Redesigning a nanobody against ThiS

The target is the thiamine biosynthesis protein ThiS from Desulfosarcina: MIEIILNDLPQQVPANTSLEALIRDLGEADPDLIVELNGRFVYARDYATTFVTAGDRLEFINPNFGG

The starting binder is a 126-residue nanobody: QVQLVESGGGLVQAGGSLRLSCAVSGRTSSTLLVGWFRQAPGKEREFVAGIRWSSGSTYVADSAKGRFTISRDNAKNSVYLQMDSLKPEDTALYYCAALDGSGGTITFSEEYMDYWGQGTQVTVSS

Folding the sequences together gives this model.
């Protein structure tokens, strides 16, 4: 397990977890989800090939919710 | 400048094993990522497995989990892909690719890879 900061809160996730696996495991189903990793936008087509490491800052943004 | 040379491809029967090598040379930094990609005929090139050089941490695509292992040999400046339990659908041209200077972000998206080898063919017969 490693620790990341997800939406400003500590979160424990398995080591070497892809963004795709993380989104699935956390139950994020919003097709309009915006993902930022360490301040950089991540395209949905890149989720399966982008991985989190300890100390990463990850933001999940639902634009409909923030509206 | 990073240079990558693949070797180890060939013809193998289904269920067999093969080890690919990628010799890495040139100037690299502590953020070097090295990945293996493959492209089957008529398909898009896809990520198979990758490694962060500095830590040795490995990252494996779902299609390869449990069958393929990526490793490194610092003394030989090489990255290896050990492929076990090979299937005909593993037939592809296999590429070594590298991204240096990612700022610590772990990504193996094809469009970000700065350096590519020439590829080595793997053919798995039934």

The site on ThiS includes Leu37 in a strand, Asp46 in a helix, and the loop residues Asn16, Asn38, Arg40, Thr49, Thr50, Phe51 and Thr53. The nanobody meets it mainly through its CDR3 loop, helped by CDR2 and the framework. All structures here are modeled, so every effect on binding is a prediction, not a measurement.

Each trial alters the reference, the best design so far. Substituted residues belong to the binder, and the partners they touch belong to the target. Numbering is sequential along each chain and follows no antibody scheme.

1. Ser109 in CDR3 hydrogen-bonds to the target's Asp46 and Thr49 and rests against Asp46. Would changing serine 109 to arginine make binding worse or better? Far worse, the prediction says. No reliable bound arrangement emerges, perhaps because arginine is too long for the space serine occupies.

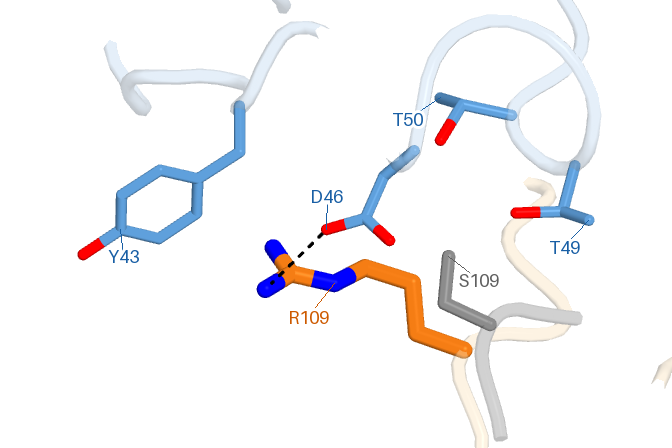
Serine 109 to arginine, with the old side chain gray, the new one orange, and target residues Tyr43, Asp46, Thr49 and Thr50 blue. Throughout, dashed lines are the polar contacts of just the one model drawn; the text goes by what most predictions agree on, which may be fewer bonds.

2. In CDR3, Thr105 grazes Leu37 and Asn38, while Ile106 pairs backbones with Phe51 and lies against Phe51 and Thr53. How would threonine 105 to isoleucine, with isoleucine 106 to valine, change engagement with the target? It strengthens predicted engagement, and this design becomes the reference. Ile105 settles against Leu37, and Val106 keeps the backbone bond and the Thr53 contact. The binder's Gly104 backbone gains a hydrogen bond to Asn38, and its Thr107 gains one to the Thr49 backbone. A nonpolar partner for Leu37 plausibly helps, though neither substitution is tested alone.

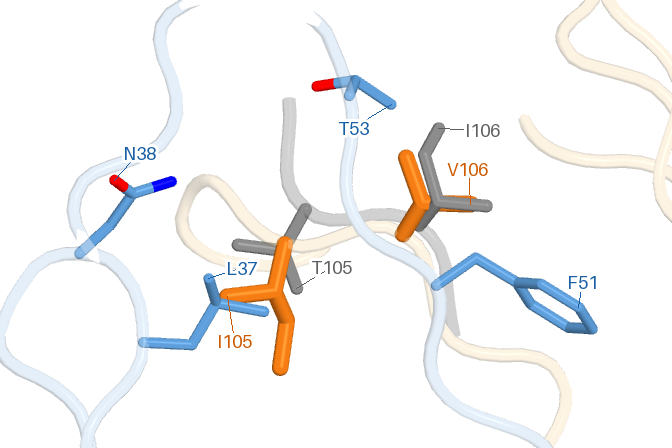
Threonine 105 to isoleucine and isoleucine 106 to valine, with target Leu37, Asn38, Phe51 and Thr53.

3. The backbone of Gly103 in CDR3 hydrogen-bonds to Arg40. Would glycine 103 to valine be a step backward? No, it is a predicted step forward and joins the reference. The same bond persists, so contacts do not explain the gain. Branched valine may stiffen the loop in a useful shape.

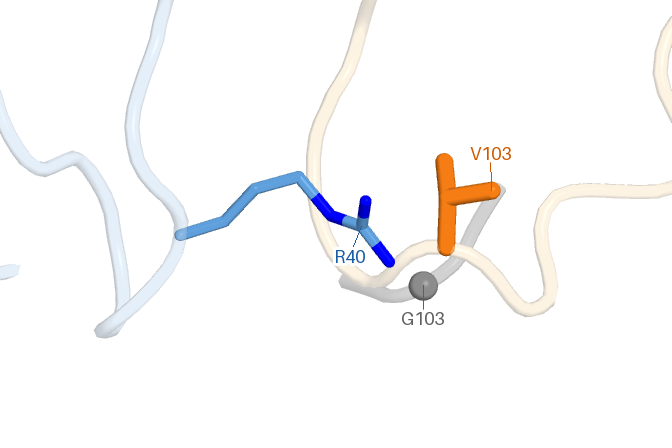
Glycine 103 to valine, beside target Arg40.

4. Tyr59 in CDR2 lies against Asn16 and Phe51, Ile105 against Leu37 and now Arg40, and Ser109 bonds to Asp46 and Thr49. Do tyrosine 59 to tryptophan, isoleucine 105 to arginine and serine 109 to asparagine make the binder stickier? No, it is predicted to be far less sticky. The model cannot place it with confidence. Repulsion between Arg105 and the target's Arg40 is one possible cause, and added bulk at 59 or 109 is another.

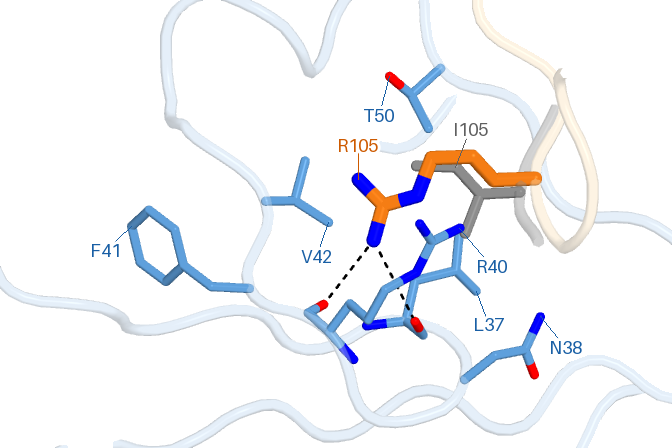
Isoleucine 105 to arginine, among target residues including Leu37, Asn38 and Arg40.

5. The backbones of Thr58 in CDR2 and Val103 bond to Asn16 and Arg40 respectively, and Ser109 bonds to Asp46 and Thr49. Do threonine 58 to arginine, valine 103 to glutamate and serine 109 to arginine damage binding? They do; computed binding suffers badly. Arg58 keeps its bond, but Glu103 loses Arg40. Arg109 forms a salt bridge with Asp46 yet presses against the target's positive Arg45, which loses its own bridge to the binder's Glu111. The new ion pair apparently cannot repay these costs.

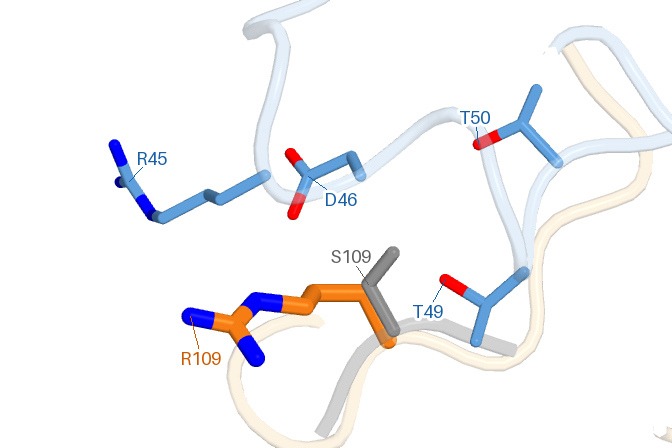
Serine 109 to arginine, with target Arg45, Asp46, Thr49 and Thr50.

6. Thr58 and Gly104 make backbone bonds to Asn16 and Asn38 respectively, while Tyr112 in CDR3 brushes Arg40, Phe41 and Asp46. Would threonine 58 to asparagine, glycine 104 to methionine and tyrosine 112 to arginine make binding worse or better? Far worse, as modeled. No dependable complex results. Methionine may distort the loop, or arginine may repel the target's Arg40.

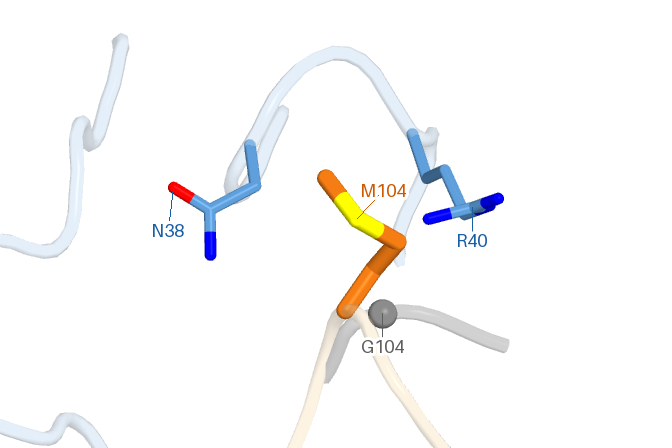
Glycine 104 to methionine, near target Asn38 and Arg40.

7. Thr31 and Leu32 in CDR1 make no lasting contact, whereas Ser109 bonds to Asp46 and Thr49. How would threonine 31 to isoleucine, leucine 32 to tyrosine and serine 109 to alanine change engagement? They strengthen it in the model, and all three carry forward. Both CDR1 residues stay off the target, and Ala109 nestles against Asp46. The binder's Tyr112 now leans on Arg40, while its Thr107 loses the bond to Thr49. Small size may matter more at 109 than a hydroxyl, although CDR1 could contribute indirectly.

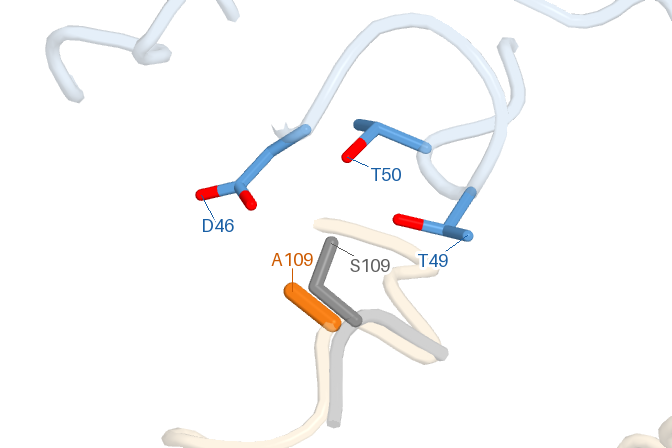
Serine 109 to alanine, with target Asp46, Thr49 and Thr50.

8. Val103 and Tyr112 both meet Arg40, through a backbone bond and packing respectively. Would valine 103 to threonine and tyrosine 112 to alanine be a step backward? Yes, predicted binding worsens. Thr103 keeps the bond but Ala112 loses touch, making the missing ring the likelier cause.

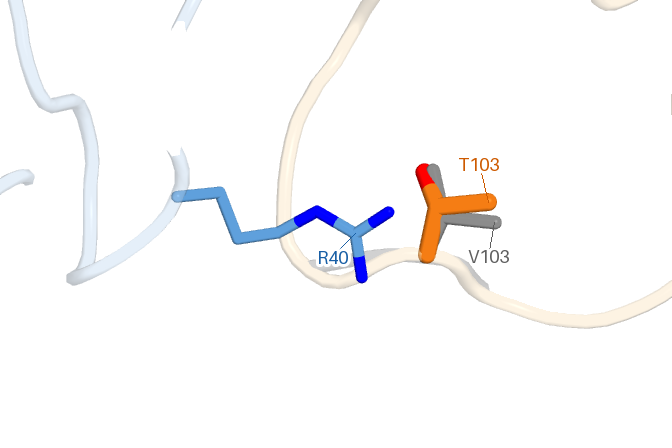
Valine 103 to threonine, beside target Arg40.

9. Arg52 in CDR2 grazes Thr53, Val103 bonds to Arg40, and Glu111 in CDR3 forms a salt bridge with Arg45 while close to the negative Asp46. Do arginine 52 to asparagine, valine 103 to threonine and glutamate 111 to serine make the binder stickier? No, it is predicted to be about equally sticky, so the reference stands. Thr103 keeps its bond, Asn52 and Ser111 lack lasting contacts, and the binder's Tyr112 no longer rests on Arg40. Relief from repulsion by Asp46 may offset the losses.

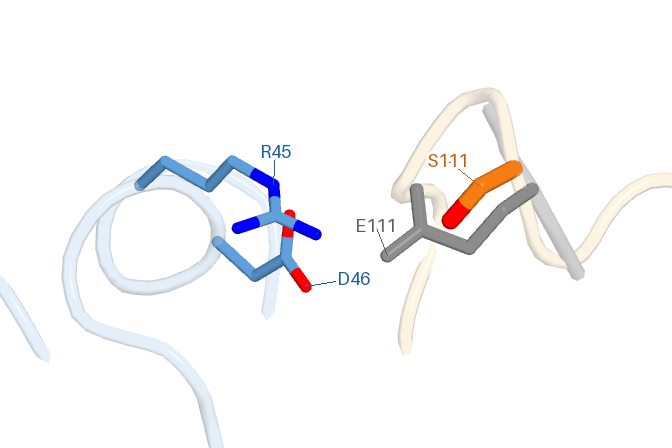
Glutamate 111 to serine, with target Arg45 and Asp46.

10. Phe108 in CDR3 pairs backbones with Thr49 and lies against Phe51, Arg52 grazes Thr53, and Tyr112 leans on Arg40. Do arginine 52 to asparagine, phenylalanine 108 to tryptophan and tyrosine 112 to tryptophan damage binding? They do; modeled binding suffers. Asn52 is out of contact, but both tryptophans keep the old partners, so contacts explain little. The larger rings may fit less neatly.

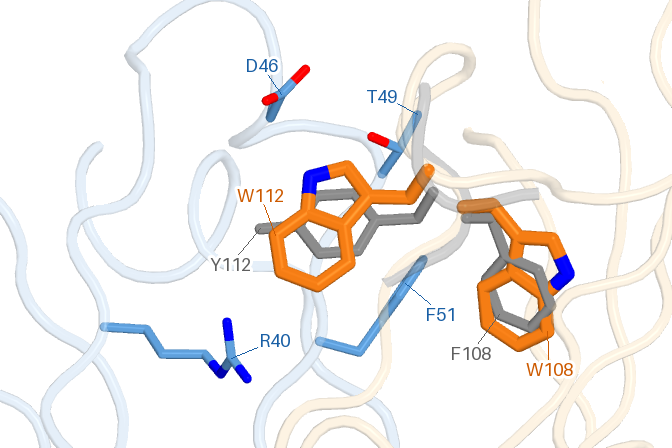
Phenylalanine 108 to tryptophan and tyrosine 112 to tryptophan, with target Arg40, Asp46, Thr49 and Phe51.

11. Val103 bonds to Arg40, Val106 meets Phe51 and Thr53, and Glu111 pairs with Arg45. Would valine 103 to glutamine, valine 106 to histidine and glutamate 111 to tyrosine make binding worse or better? Far worse, by prediction. The binder's placement becomes uncertain. Losing both branched valines could loosen the extended backbone that lines up with the target, though the tyrosine may share the blame.

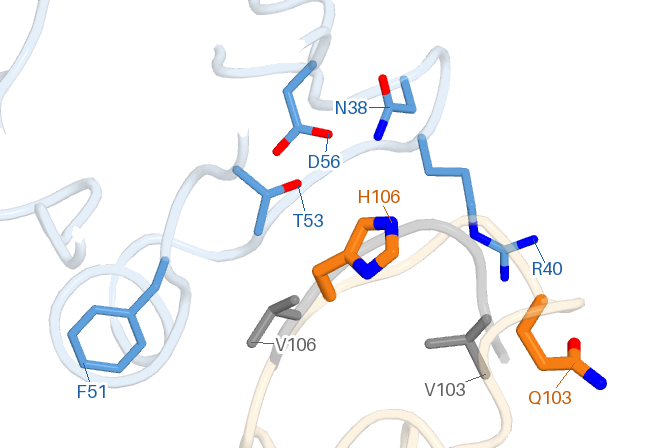
Valine 106 to histidine and valine 103 to glutamine, with target residues including Arg40, Phe51 and Thr53.

12. Thr107 in CDR3 hydrogen-bonds to Thr50 and fits against it. How would threonine 107 to glycine change engagement? It greatly weakens predicted engagement. With this substitution alone, no convincing complex remains. Glycine probably both gives up the Thr50 contact and slackens the chain between two backbone anchors.

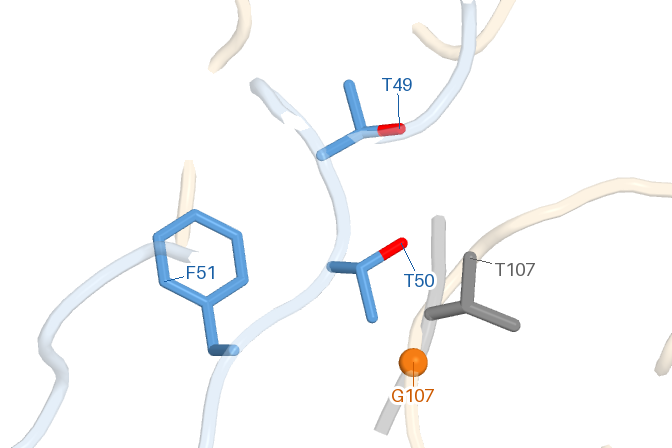
Threonine 107 to glycine, with target Thr49, Thr50 and Phe51.

13. Ser57 in CDR2 brushes Asn16, Gly104 bonds to Asn38, and Ile105 rests on Leu37 and Arg40. Would serine 57 to aspartate, glycine 104 to alanine and isoleucine 105 to leucine be a step backward? Yes, computed binding worsens sharply. Leu105 keeps both partners, but Asp57 loses touch and Ala104 loses the Asn38 bond. The binder's Val103 and Tyr112 also let go of Arg40. Even a methyl group at 104 may reshape the loop, though its effect is not isolated.

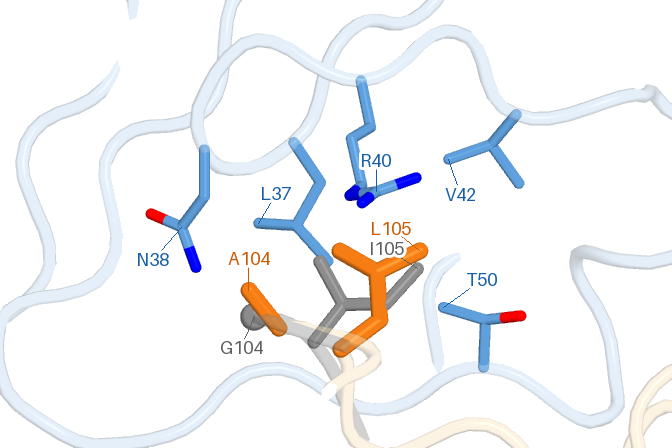
Glycine 104 to alanine and isoleucine 105 to leucine, with target residues including Leu37, Asn38 and Arg40.

14. Val103 and Tyr112 meet Arg40, and Val106 bonds to Phe51 and touches Thr53. Do valine 103 to threonine, valine 106 to isoleucine and tyrosine 112 to alanine make the binder stickier? No, less sticky in the model. The backbone bonds hold, Ile106 shifts its packing from Thr53 to Phe51, and Ala112 loses Arg40. As in trial 8, the missing tyrosine is a reasonable suspect.

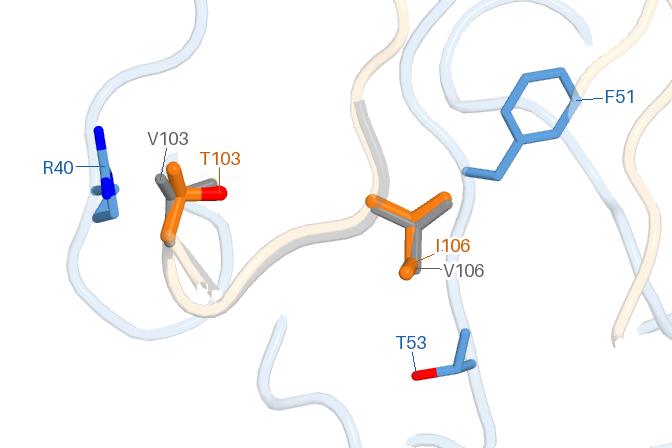
Valine 106 to isoleucine and valine 103 to threonine, with target Arg40, Phe51 and Thr53.

15. Phe108 meets Thr49 and Phe51, and Tyr112 leans on Arg40. Do phenylalanine 108 to leucine and tyrosine 112 to aspartate damage binding? They do; predicted binding suffers severely. No trustworthy arrangement is found. Leucine's nonpolar surface and any attraction between aspartate and the target's Arg40 seem unable to replace the two flat rings.

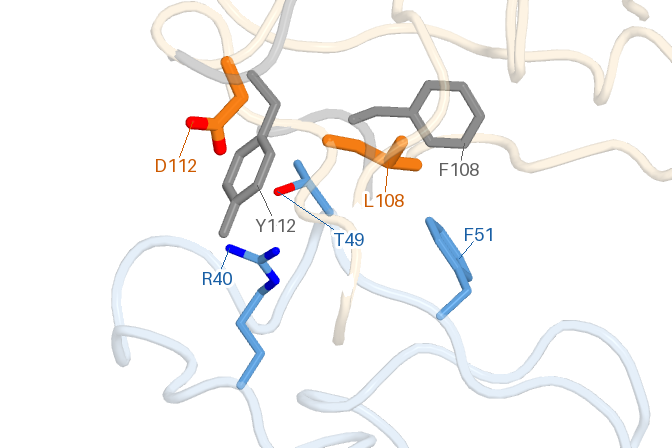
Phenylalanine 108 to leucine and tyrosine 112 to aspartate, overlaid on the reference's pose with target Arg40, Thr49 and Phe51.

16. Phe108 bonds to the Thr49 backbone and lies against Phe51. Would phenylalanine 108 to glutamine alone make binding worse or better? Far worse, as computed. The binder has no well-defined position on the target. A polar amide is probably a poor partner for the nonpolar Phe51 ring.

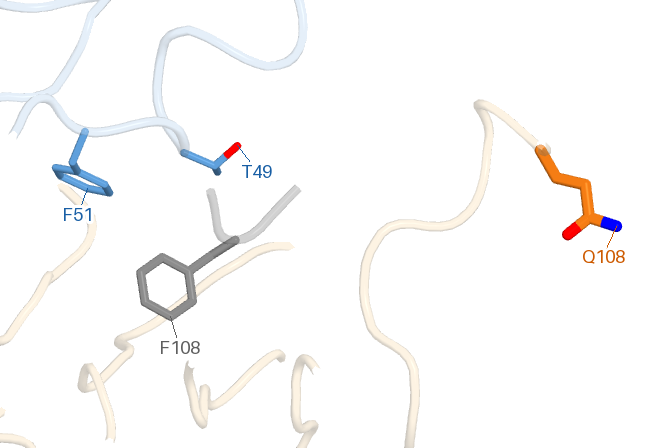
Phenylalanine 108 to glutamine, overlaid on the reference's pose with target Thr49 and Phe51.

17. Tyr59 lies against Asn16 and Phe51, Ser102 in CDR3 has no lasting contact, and Glu111 pairs with Arg45 near Asp46. How would tyrosine 59 to asparagine, serine 102 to aspartate and glutamate 111 to serine change engagement? They strengthen predicted engagement and enter the reference. Asn59 hydrogen-bonds to Asn16 and still touches Phe51, although the binder's Thr58 loses its bond to Asn16. Asp102 stays out of contact, and Ser111 only grazes Asp46. A polar match for Asn16 and less charge repulsion may both help.

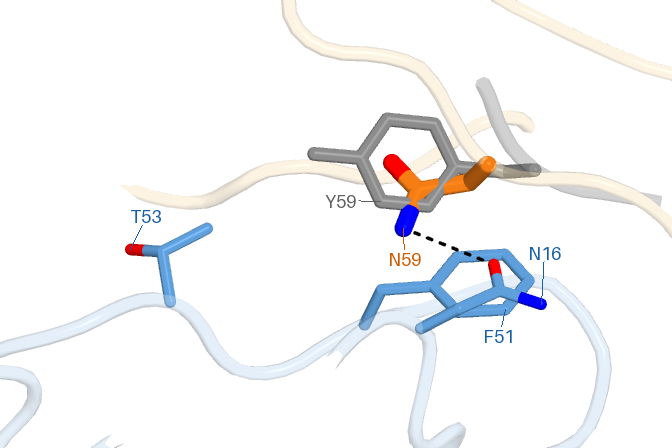
Tyrosine 59 to asparagine, with target Asn16, Phe51 and Thr53.

18. Gly104 bonds through its backbone to Asn38, and Thr107 bonds to and touches Thr50. Would glycine 104 to leucine and threonine 107 to histidine be a step backward? Yes, modeled binding worsens greatly. Leu104 keeps its bond, while His107 touches Thr50 without hydrogen-bonding. That lost bond, or strain from either larger side chain, could be responsible.

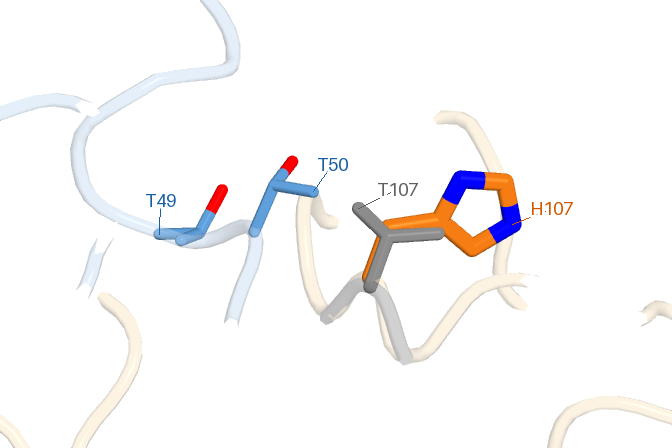
Threonine 107 to histidine, with target Thr49 and Thr50.

The best design comes from trial 17 and is predicted to bind far better than the start: QVQLVESGGGLVQAGGSLRLSCAVSGRTSSIYLVGWFRQAPGKEREFVAGIRWSSGSTNVADSAKGRFTISRDNAKNSVYLQMDSLKPEDTALYYCAALDGDVGIVTFAESYMDYWGQGTQVTVSS

It carries forward Ile31, Tyr32, Asn59, Asp102, Val103, Ile105, Val106, Ala109 and Ser111, and its interface is modeled with confidence.

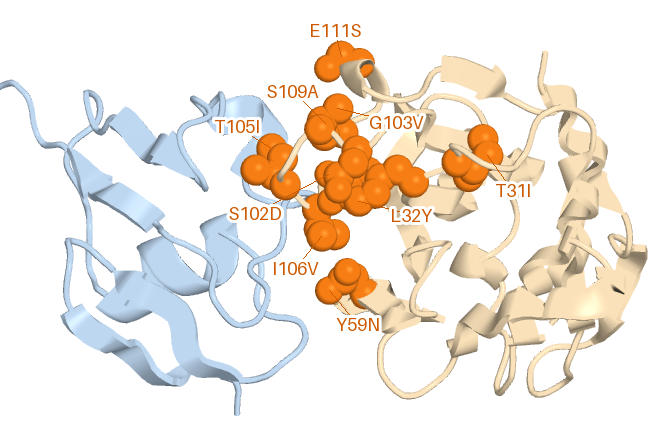
The final complex, with the target pale blue, the binder pale orange and side chains that differ from the start as orange spheres.

The predictions favor an interface carried by binder residues 103 to 109, whose backbone hydrogen-bonds to the target's Arg40, Asn38, Phe51 and Thr49. They favor valine at 103, glycine at 104, and branched nonpolar residues at 105 and 106 against Leu37 and Thr53. Threonine at 107 suits Thr50, phenylalanine at 108 suits Phe51, and a small residue at 109 suits Asp46. Around this core, the favored binder sets its Phe47 against Thr49 and Phe51, offers Asn16 a hydrogen bond from position 59, and keeps tyrosine at 112. The salt bridge from 111 appears dispensable.

Single substitutions argue against glycine at 107, glutamine at 108 and arginine at 109. Less certainly, since the evidence comes from combined substitutions, the predictions also disfavor any side chain at 104, positive charge near the target's Arg40, and replacing the ring at 108 or 112 with a larger ring or a nonaromatic group.